Changes to a minibinder against an HTH hxlR-type protein

The starting design is a 67-residue minibinder, rich in acidic residues, that does not settle into a reliable position on its target, an HTH hxlR-type domain-containing protein from Pseudomonadota. All structures and binding outcomes here are computed, and none has been measured.

Target: MDETSTHLYVPIPPEAREVCLGPDGSVAHVTRVIRMIHGRWKLPILFRLYADPSMRTLQLKRDLPGISQKMLTQHLRELAEDGLVDRVDFCEKPLRVQYQLSEMGRQLLPVLIAARSFSIHHPA

Starting design: GRKRLIMKILELYMDASEKKFDALEELYEKNEKNGDEDIVDIIDYLYDYVDDHYEPYQELYEEVERQ

Predicted structure:
Amino acid sequence: MDETSTHLYVPIPPEAREVCLGPDGSVAHVTRVIRMIHGRWKLPILFRLYADPSMRTLQLKRDLPGISQKMLTQHLRELAEDGLVDRVDFCEKPLRVQYQLSEMGRQLLPVLIAARSFSIHHPA
Amino acid sequence: GRKRLIMKILELYMDASEKKFDALEELYEKNEKNGDEDIVDIIDYLYDYVDDHYEPYQELYEEVERQ
């Protein structure tokens, strides 16, 4: 992986290559999306929050069998940092915090549904 | 080293919180089935409270780990 493959490149025509492989090209944008949903529990969390518009932490954990609190807290923080999930603090006493999909997170769902469609049409 | 000691201290705090999470989840399941809505609300509050304090420790742990 040296002089001709020091970097990973998609074999496409030169004029399309610059658009596709550049820092604002299709590869960079799709890679960003994949990184936003990377991790064992991010997709399950996103789909659970899509199914229920607002969830407290314990309710969410109970609906994700096998997840540790460590993984749940970590994934929720990462999803919130990426702008896919909102952590809503109602500023109440006692404390009330709920999670929901952000507007961006809701717009990601059609992309995930398309990925599902691809998988159904190309079974392993 | 200093990094390893700090991580061990944070792990101790996180482990204590995880025991609280486990206990609260067990109590939730028992009282949810009994229809005790006031108790369930208190458990939800306590769970949120424990997690609100847990999250900064986890974040600091990850930051120290990256160093």
């Amino acid at each position: 992986m040296d002089e001709t493959s020091t970097h990973l490149y998609v074999p496409i025509p030169p004029e399309a290559r610059e658009v596709c492989l550049g820092p604002d090209g299709s590869v960079a944008h799709v890679t960003r999306v994949i990184r936003m949903i990377h991790g064992r529990w991010k997709l399950p969390i996103l789909f659970r929050l899509y199914a229920d518009p607002s969830m407290r932490t314990l309710q969410l954990k109970r609906d994700l069998p096998g997840i540790s609190q460590k993984m749940l807290t970590q994934h929720l923080r990462e999803l919130a940092e990426d702008g896919l999930v909102d952590r809503v603090d109602f500023c109440e006493k006692p404390l009330r915090v709920q999670y929901q999909l952000s507007e961006m997170g809701r717009q990601l769902l059609p992309v995930l549904i398309a990925a599902r469609s691809f998988s159904i049409h190309h079974p392993a | 080293g200093r990094k390893r000691l700090i991580m061990k201290i944070l792990e101790l705090y996180m482990d204590a919180s995880e025991k609280k999470f486990d206990a609260l989840e067990e109590l939730y399941e028992k009282n949810e089935k009994n229809g005790d809505e006031d108790i369930v609300d208190i458990i939800d509050y306590l769970y949120d409270y424990v997690d609100d304090h847990y999250e900064p420790y986890q974040e600091l742990y990850e930051e120290v780990e990256r160093q």

Each mutant is built on, and compared with, the best design so far, called the incumbent. All changes are to the binder.

Introducing E59D is predicted to lower binding. The change shortens an acidic side chain on binder helix 2. Neither design has a well-defined placement, so contacts cannot explain the loss, and the starting design stays.

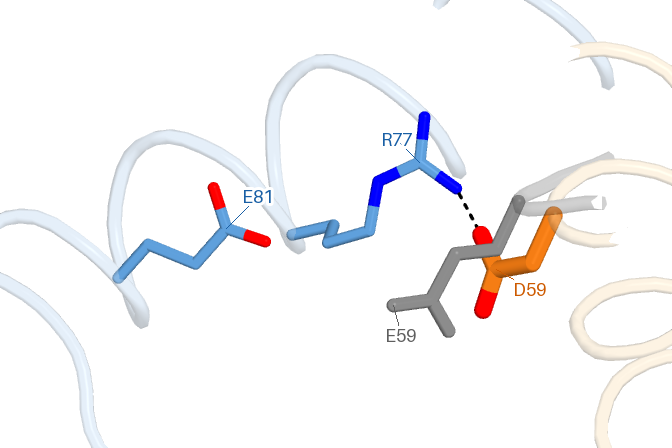
E59D near target R77 and E81, with the old side chain gray, the new one orange and target residues blue. In every panel, a dashed line is a polar contact in that particular model; the text follows the consensus of the predictions, so the two can differ.

Predicted binding after Y13K+D51N is stronger, and the complex now has a defined arrangement. N51, on helix 2, hydrogen-bonds to target Q69, while K13, on helix 1, makes no lasting contact. An amide can donate hydrogen bonds as well as accept them, which may suit this polar patch, but neither change is tested alone. Both are carried forward.

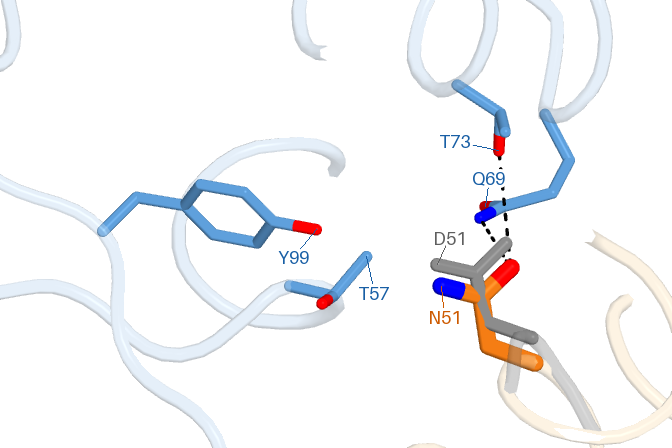
D51N with target T57, Q69, T73 and Y99.

Modelled binding after F21Y+D44E+Q58R is greatly reduced, and the placement becomes uncertain. In the incumbent, binder F21 rests on target Q69, D44 on target R56, and Q58 on target K70 and T73, with a hydrogen bond to the K70 backbone. An arginine beside that lysine may be repelled, although any of the changes could be responsible.

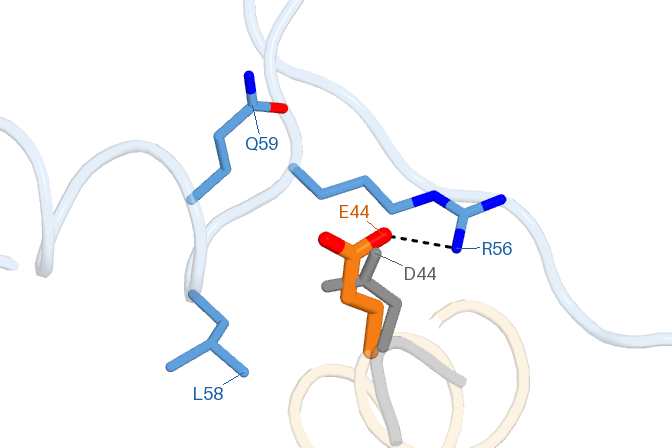
D44E with target R56, L58 and Q59.

According to the model, D41E+E62Q increases binding. Binder position 41 has no persistent contact with either side chain. At binder position 62, a salt bridge to target R77 gives way to hydrogen bonds with target Q74 and R77. Binder Q58 also comes to lie against target Q74, while some packing elsewhere is lost. The amide may fit this helix better, though its effect is not isolated. This mutant becomes the incumbent.

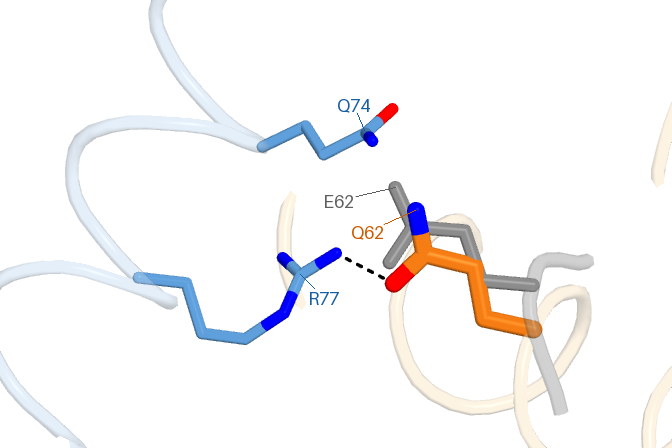
E62Q with target Q74 and R77.

The predicted outcome of D44L is a large loss of binding. Binder D44 makes a backbone hydrogen bond with target R56 and a hydrogen bond to target Q59. Leucine is similar in size but has no polar side-chain group, and the mutant has no dependable placement. This single change suggests that the site needs a polar partner.

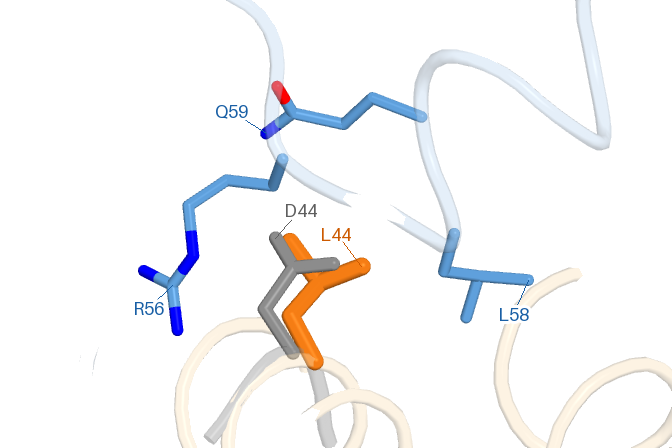
D44L laid onto the earlier design's pose, with target R56, L58 and Q59.

Introducing D44A+N51E is expected to lower binding sharply. Binder A44 still touches target R56 but lacks the aspartate's hydrogen bonds. Binder N51 bonds to target Q69 and T73, whereas E51 bonds to T57 and T73. A new salt bridge from binder E41 to target R56 does not compensate. The result agrees with a need for D44, but the restored charge at position 51 may contribute.

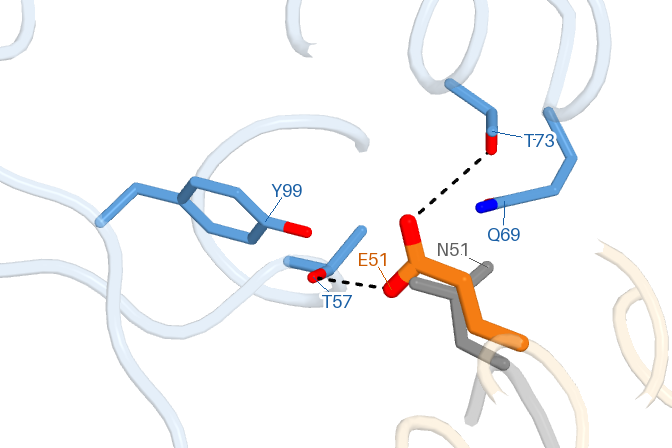
N51E with target T57, Q69, T73 and Y99.

Computed binding after D52G is much weaker, with no clear placement. Binder D52 forms a salt bridge with target R87 and lies against target L95. Glycine removes both interactions and tends to destabilize helices, so the loss may reflect a looser helix 2 as well as missing contacts.

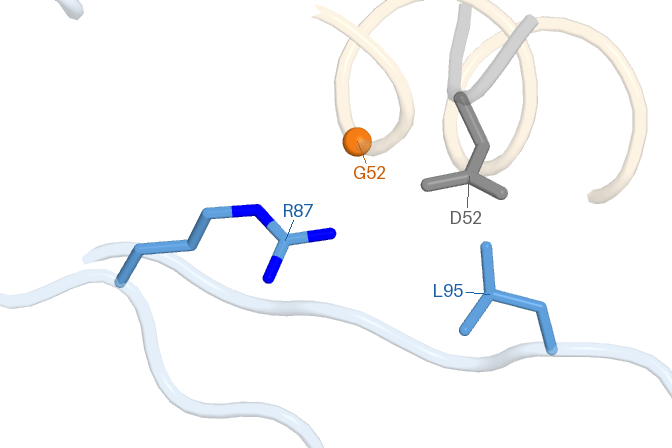
D52G with target R87 and L95.

Predicted binding after D44S+N51Y+E55Y is far lower, and the complex is poorly defined. The mutant replaces binder D44, the partner of target Q59, and puts large rings where N51 bonds to target Q69 and T73 and where E55 touches T73. Crowding is plausible, but cannot be separated from the loss of the aspartate.

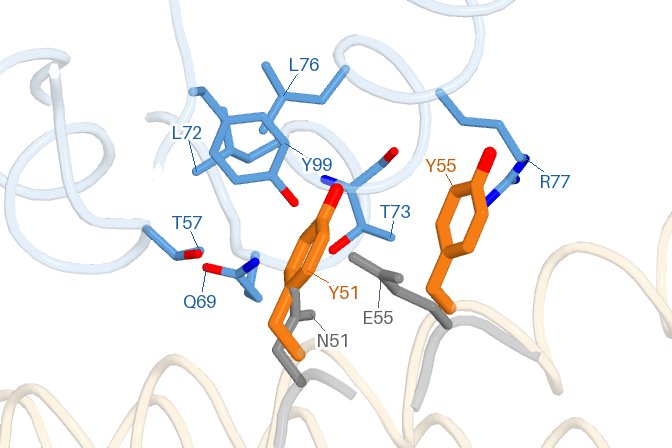
N51Y+E55Y laid onto the earlier design's pose, with target T57, Q69, T73, R77 and Y99.

According to the model, E55I+Q58F leaves binding about the same. Binder I55 only grazes target T73, which E55 packs against. Binder F58 gives up the glutamine's hydrogen bonds to target K70, Q74 and R77 and instead lies across K70, T73 and Q74. The salt bridge from binder D52 to target R87 also disappears. Packing may offset the lost polar contacts, and the incumbent stays.

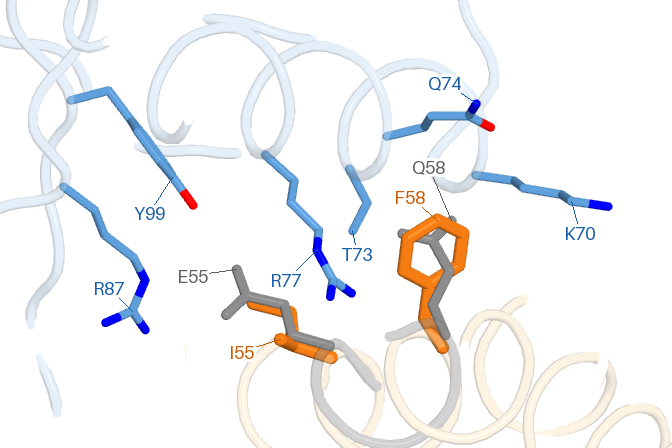
E55I+Q58F with target K70, T73, Q74 and R77.

The computed outcome of Y28L+Q58R is a large loss of binding, with no settled placement. Binder Y28, on helix 1, covers target L58 and R62, and leucine offers less surface. Arginine at binder position 58 would sit near the positive charges of target K70 and R77. Both mutants containing it fare badly, though neither isolates it.

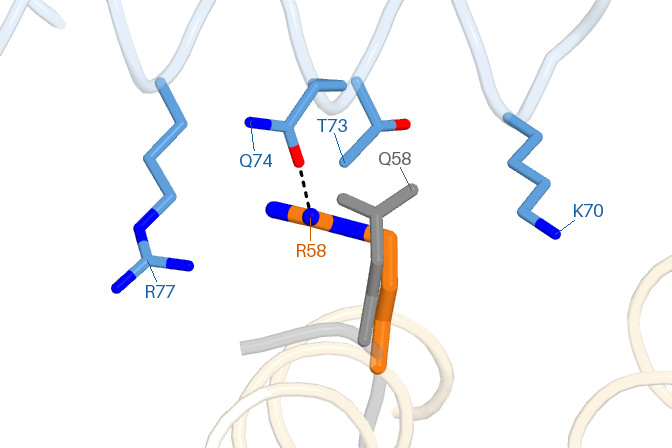
Q58R with target K70, T73, Q74 and R77.

Introducing E18D+F21K+Y45Q is predicted to lower binding greatly, leaving the placement unresolved. Binder E18 only brushes target K70, but F21 packs against target Q69, and Y45 against the target loop of P94, L95 and R96. Replacing these rings with flexible polar chains probably costs packing on both helices.

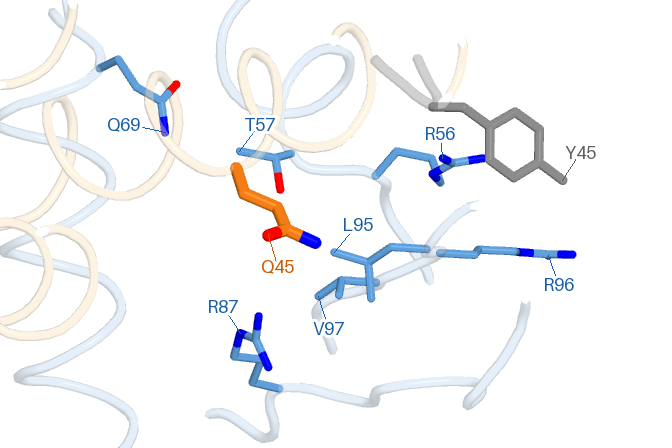
Y45Q laid onto the earlier design's pose, with target R56, L95, R96 and V97.

Modelled binding after D48M+Q58Y is much weaker, again without a reliable placement. Binder D48 pairs with target R56, touches L95, and hydrogen-bonds to T57 and the V97 backbone. Methionine cannot replace those polar interactions. Since phenylalanine appears tolerated in place of binder Q58, D48M is the likelier cause, although the tyrosine hydroxyl may also matter.

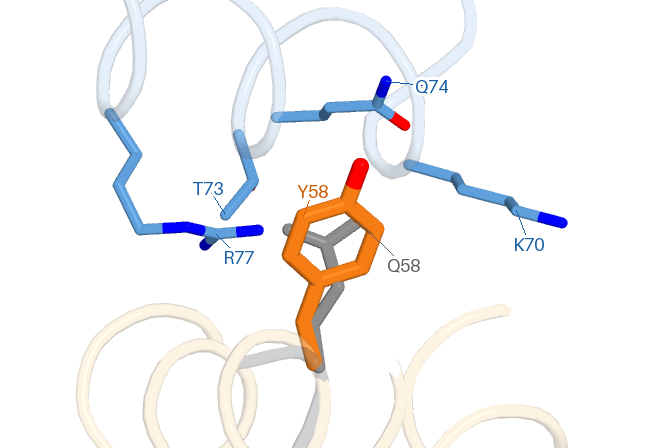
Q58Y laid onto the earlier design's pose, with target K70, T73, Q74 and R77.

Predicted binding after E25L is improved. Binder E25 touches target L58 and forms a salt bridge with K61, whereas L25 packs against target K61 and R62, probably using the nonpolar stems of these long side chains. Further along helix 1, M14 gains contact with target K70, and E18 with target S68 and the Q69 backbone. The bridge from binder D52 to target R87 is lost, so it appears dispensable. L25 is carried forward.

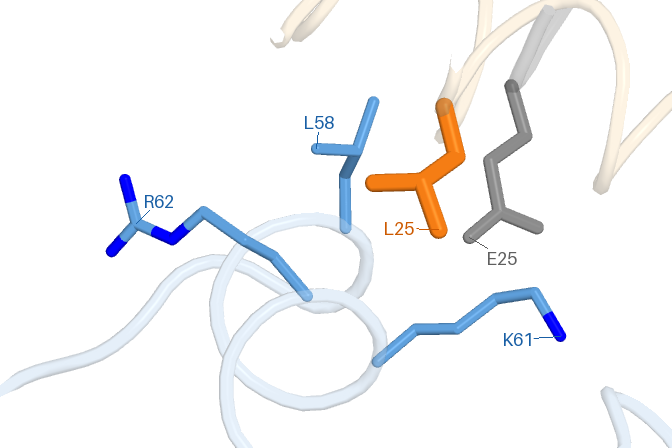
E25L with target L58, K61 and R62.

According to the model, Y47R+D48E+Q58D greatly decreases binding, and the arrangement becomes uncertain. Binder Y47 lies against target T57, L58, K61 and Q69 and hydrogen-bonds to Q69, so arginine removes a central ring and brings positive charge near K61. Binder E48 keeps its charge but may be too long to meet both target R56 and the V97 backbone. Binder D58 may fall short of the glutamine's partners, target K70 and T73. The effects are not separable.

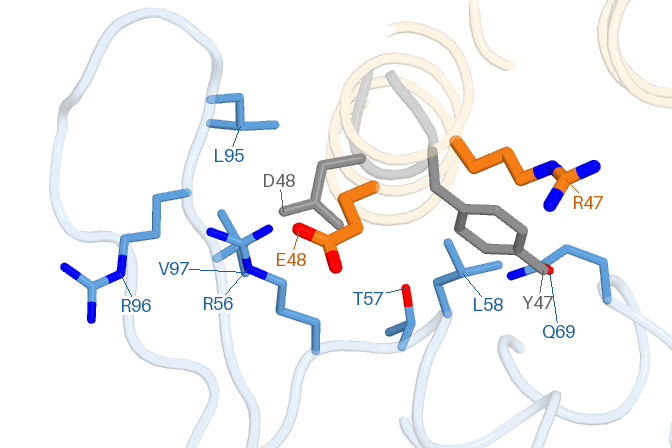
Y47R+D48E with target R56, T57, L58, Q69, L95 and V97.

The predicted outcome of Y49E+Q58F+E59D is a gain in binding. Binder position 49 remains without steady contact. F58 trades hydrogen bonds for packing across target K70, T73 and Q74. D59 forms a salt bridge with target R77, which E59 hardly reaches, and binder E55 also pairs with R77 as Q62 lets go. E59D lowers predicted binding in the starting design, and Q58F brings no gain alongside E55I, so their value may depend on context. All three changes enter the incumbent.

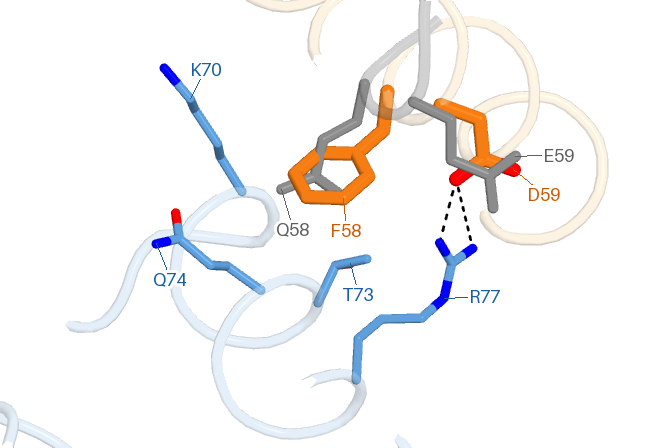
Q58F+E59D with target K70, T73, Q74 and R77.

Introducing D48T+E55N is expected to lower binding substantially. Binder T48 still touches target L95 but loses the salt bridge to R56 and the bond to the V97 backbone. Binder N55 loses the bridge to target R77. Binder D44 forms a bridge to target R56 but gives up its bond to Q59. Removing acids opposite both arginines plausibly explains the loss.

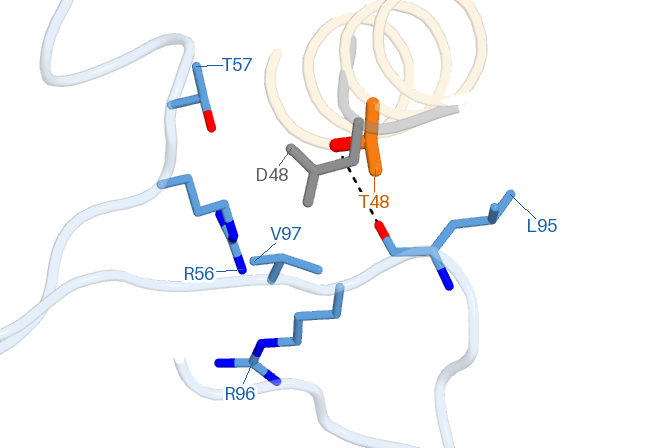
D48T with target R56, T57, L95, R96 and V97.

Computed binding after E18N+D59I is far weaker, with no well-defined placement. Binder E18 touches target S68 and Q69 and bonds to the backbone of Q69 and K70. A carboxylate suits the exposed amide groups at the start of a helix, and the shorter, neutral asparagine may not substitute. Isoleucine at binder position 59 also cannot pair with target R77, so either change may be responsible.

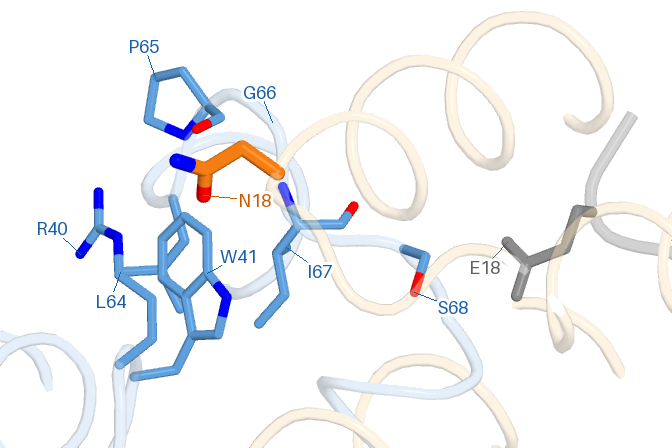
E18N laid onto the earlier design's pose, with target P65, G66, I67 and S68.

Predicted binding after Y28N+Y54T is greatly reduced, and the placement is again unclear. Binder Y28 covers target L58 and R62, and Y54 rests on target Q69. Small polar side chains probably leave both surfaces uncovered, though their separate costs are unknown.

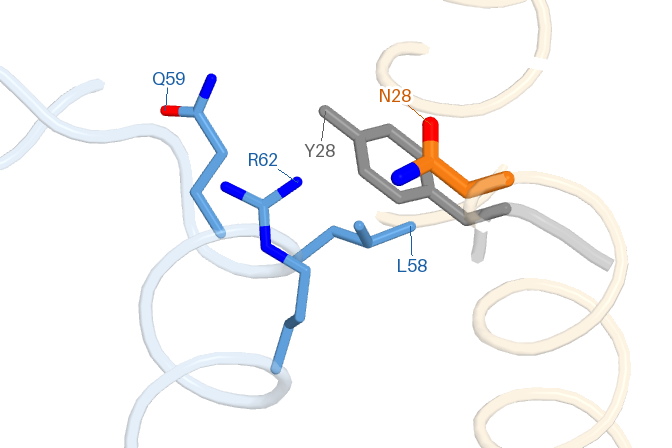
Y28N with target L58, Q59 and R62.

The best design overall carries Y13K+E25L+D41E+Y49E+D51N+Q58F+E59D+E62Q. It has a well-defined modelled interface and is predicted to bind far better than the starting design.

Final design: GRKRLIMKILELKMDASEKKFDALLELYEKNEKNGDEDIVEIIDYLYDEVNDHYEPYFDLYQEVERQ

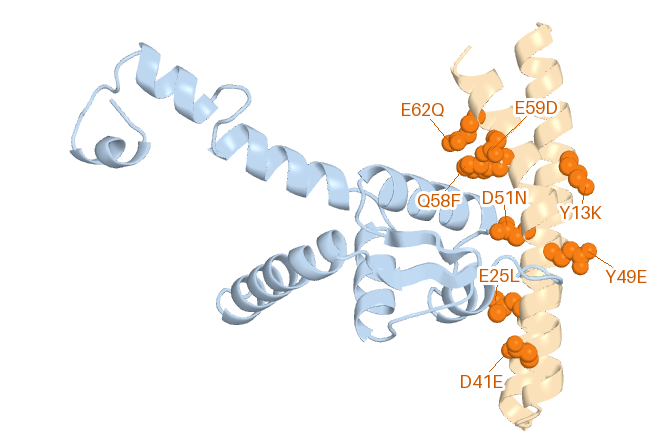
The final complex, with the target pale blue, the binder pale orange and side chains that differ from the start as orange spheres.

The predictions favor short acids on binder helix 2: D44 toward target R56 and Q59, D48 toward target R56 and the V97 backbone, and D52 beside target L95. They also favor binder E55 and D59 facing target R77, E18 at the backbone of target Q69 and K70, and the neutral amide N51 bonding to target Q69.

Around these polar contacts, the predictions favor broad packing surfaces. Binder L25 and Y28 cover the target patch of L58, K61 and R62; F21, Y47 and Y54 gather around target Q69; Y45 meets the target L95 loop; and F58 spans target K70, T73 and Q74. Single changes support D44, D52 and L25, while the other preferences rest on combined changes. The predictions argue against leucine at binder position 44 and glycine at 52 and, less directly, against replacing D48, shrinking the interface rings, or placing arginine at 47 or 58 beside the target's positive charges.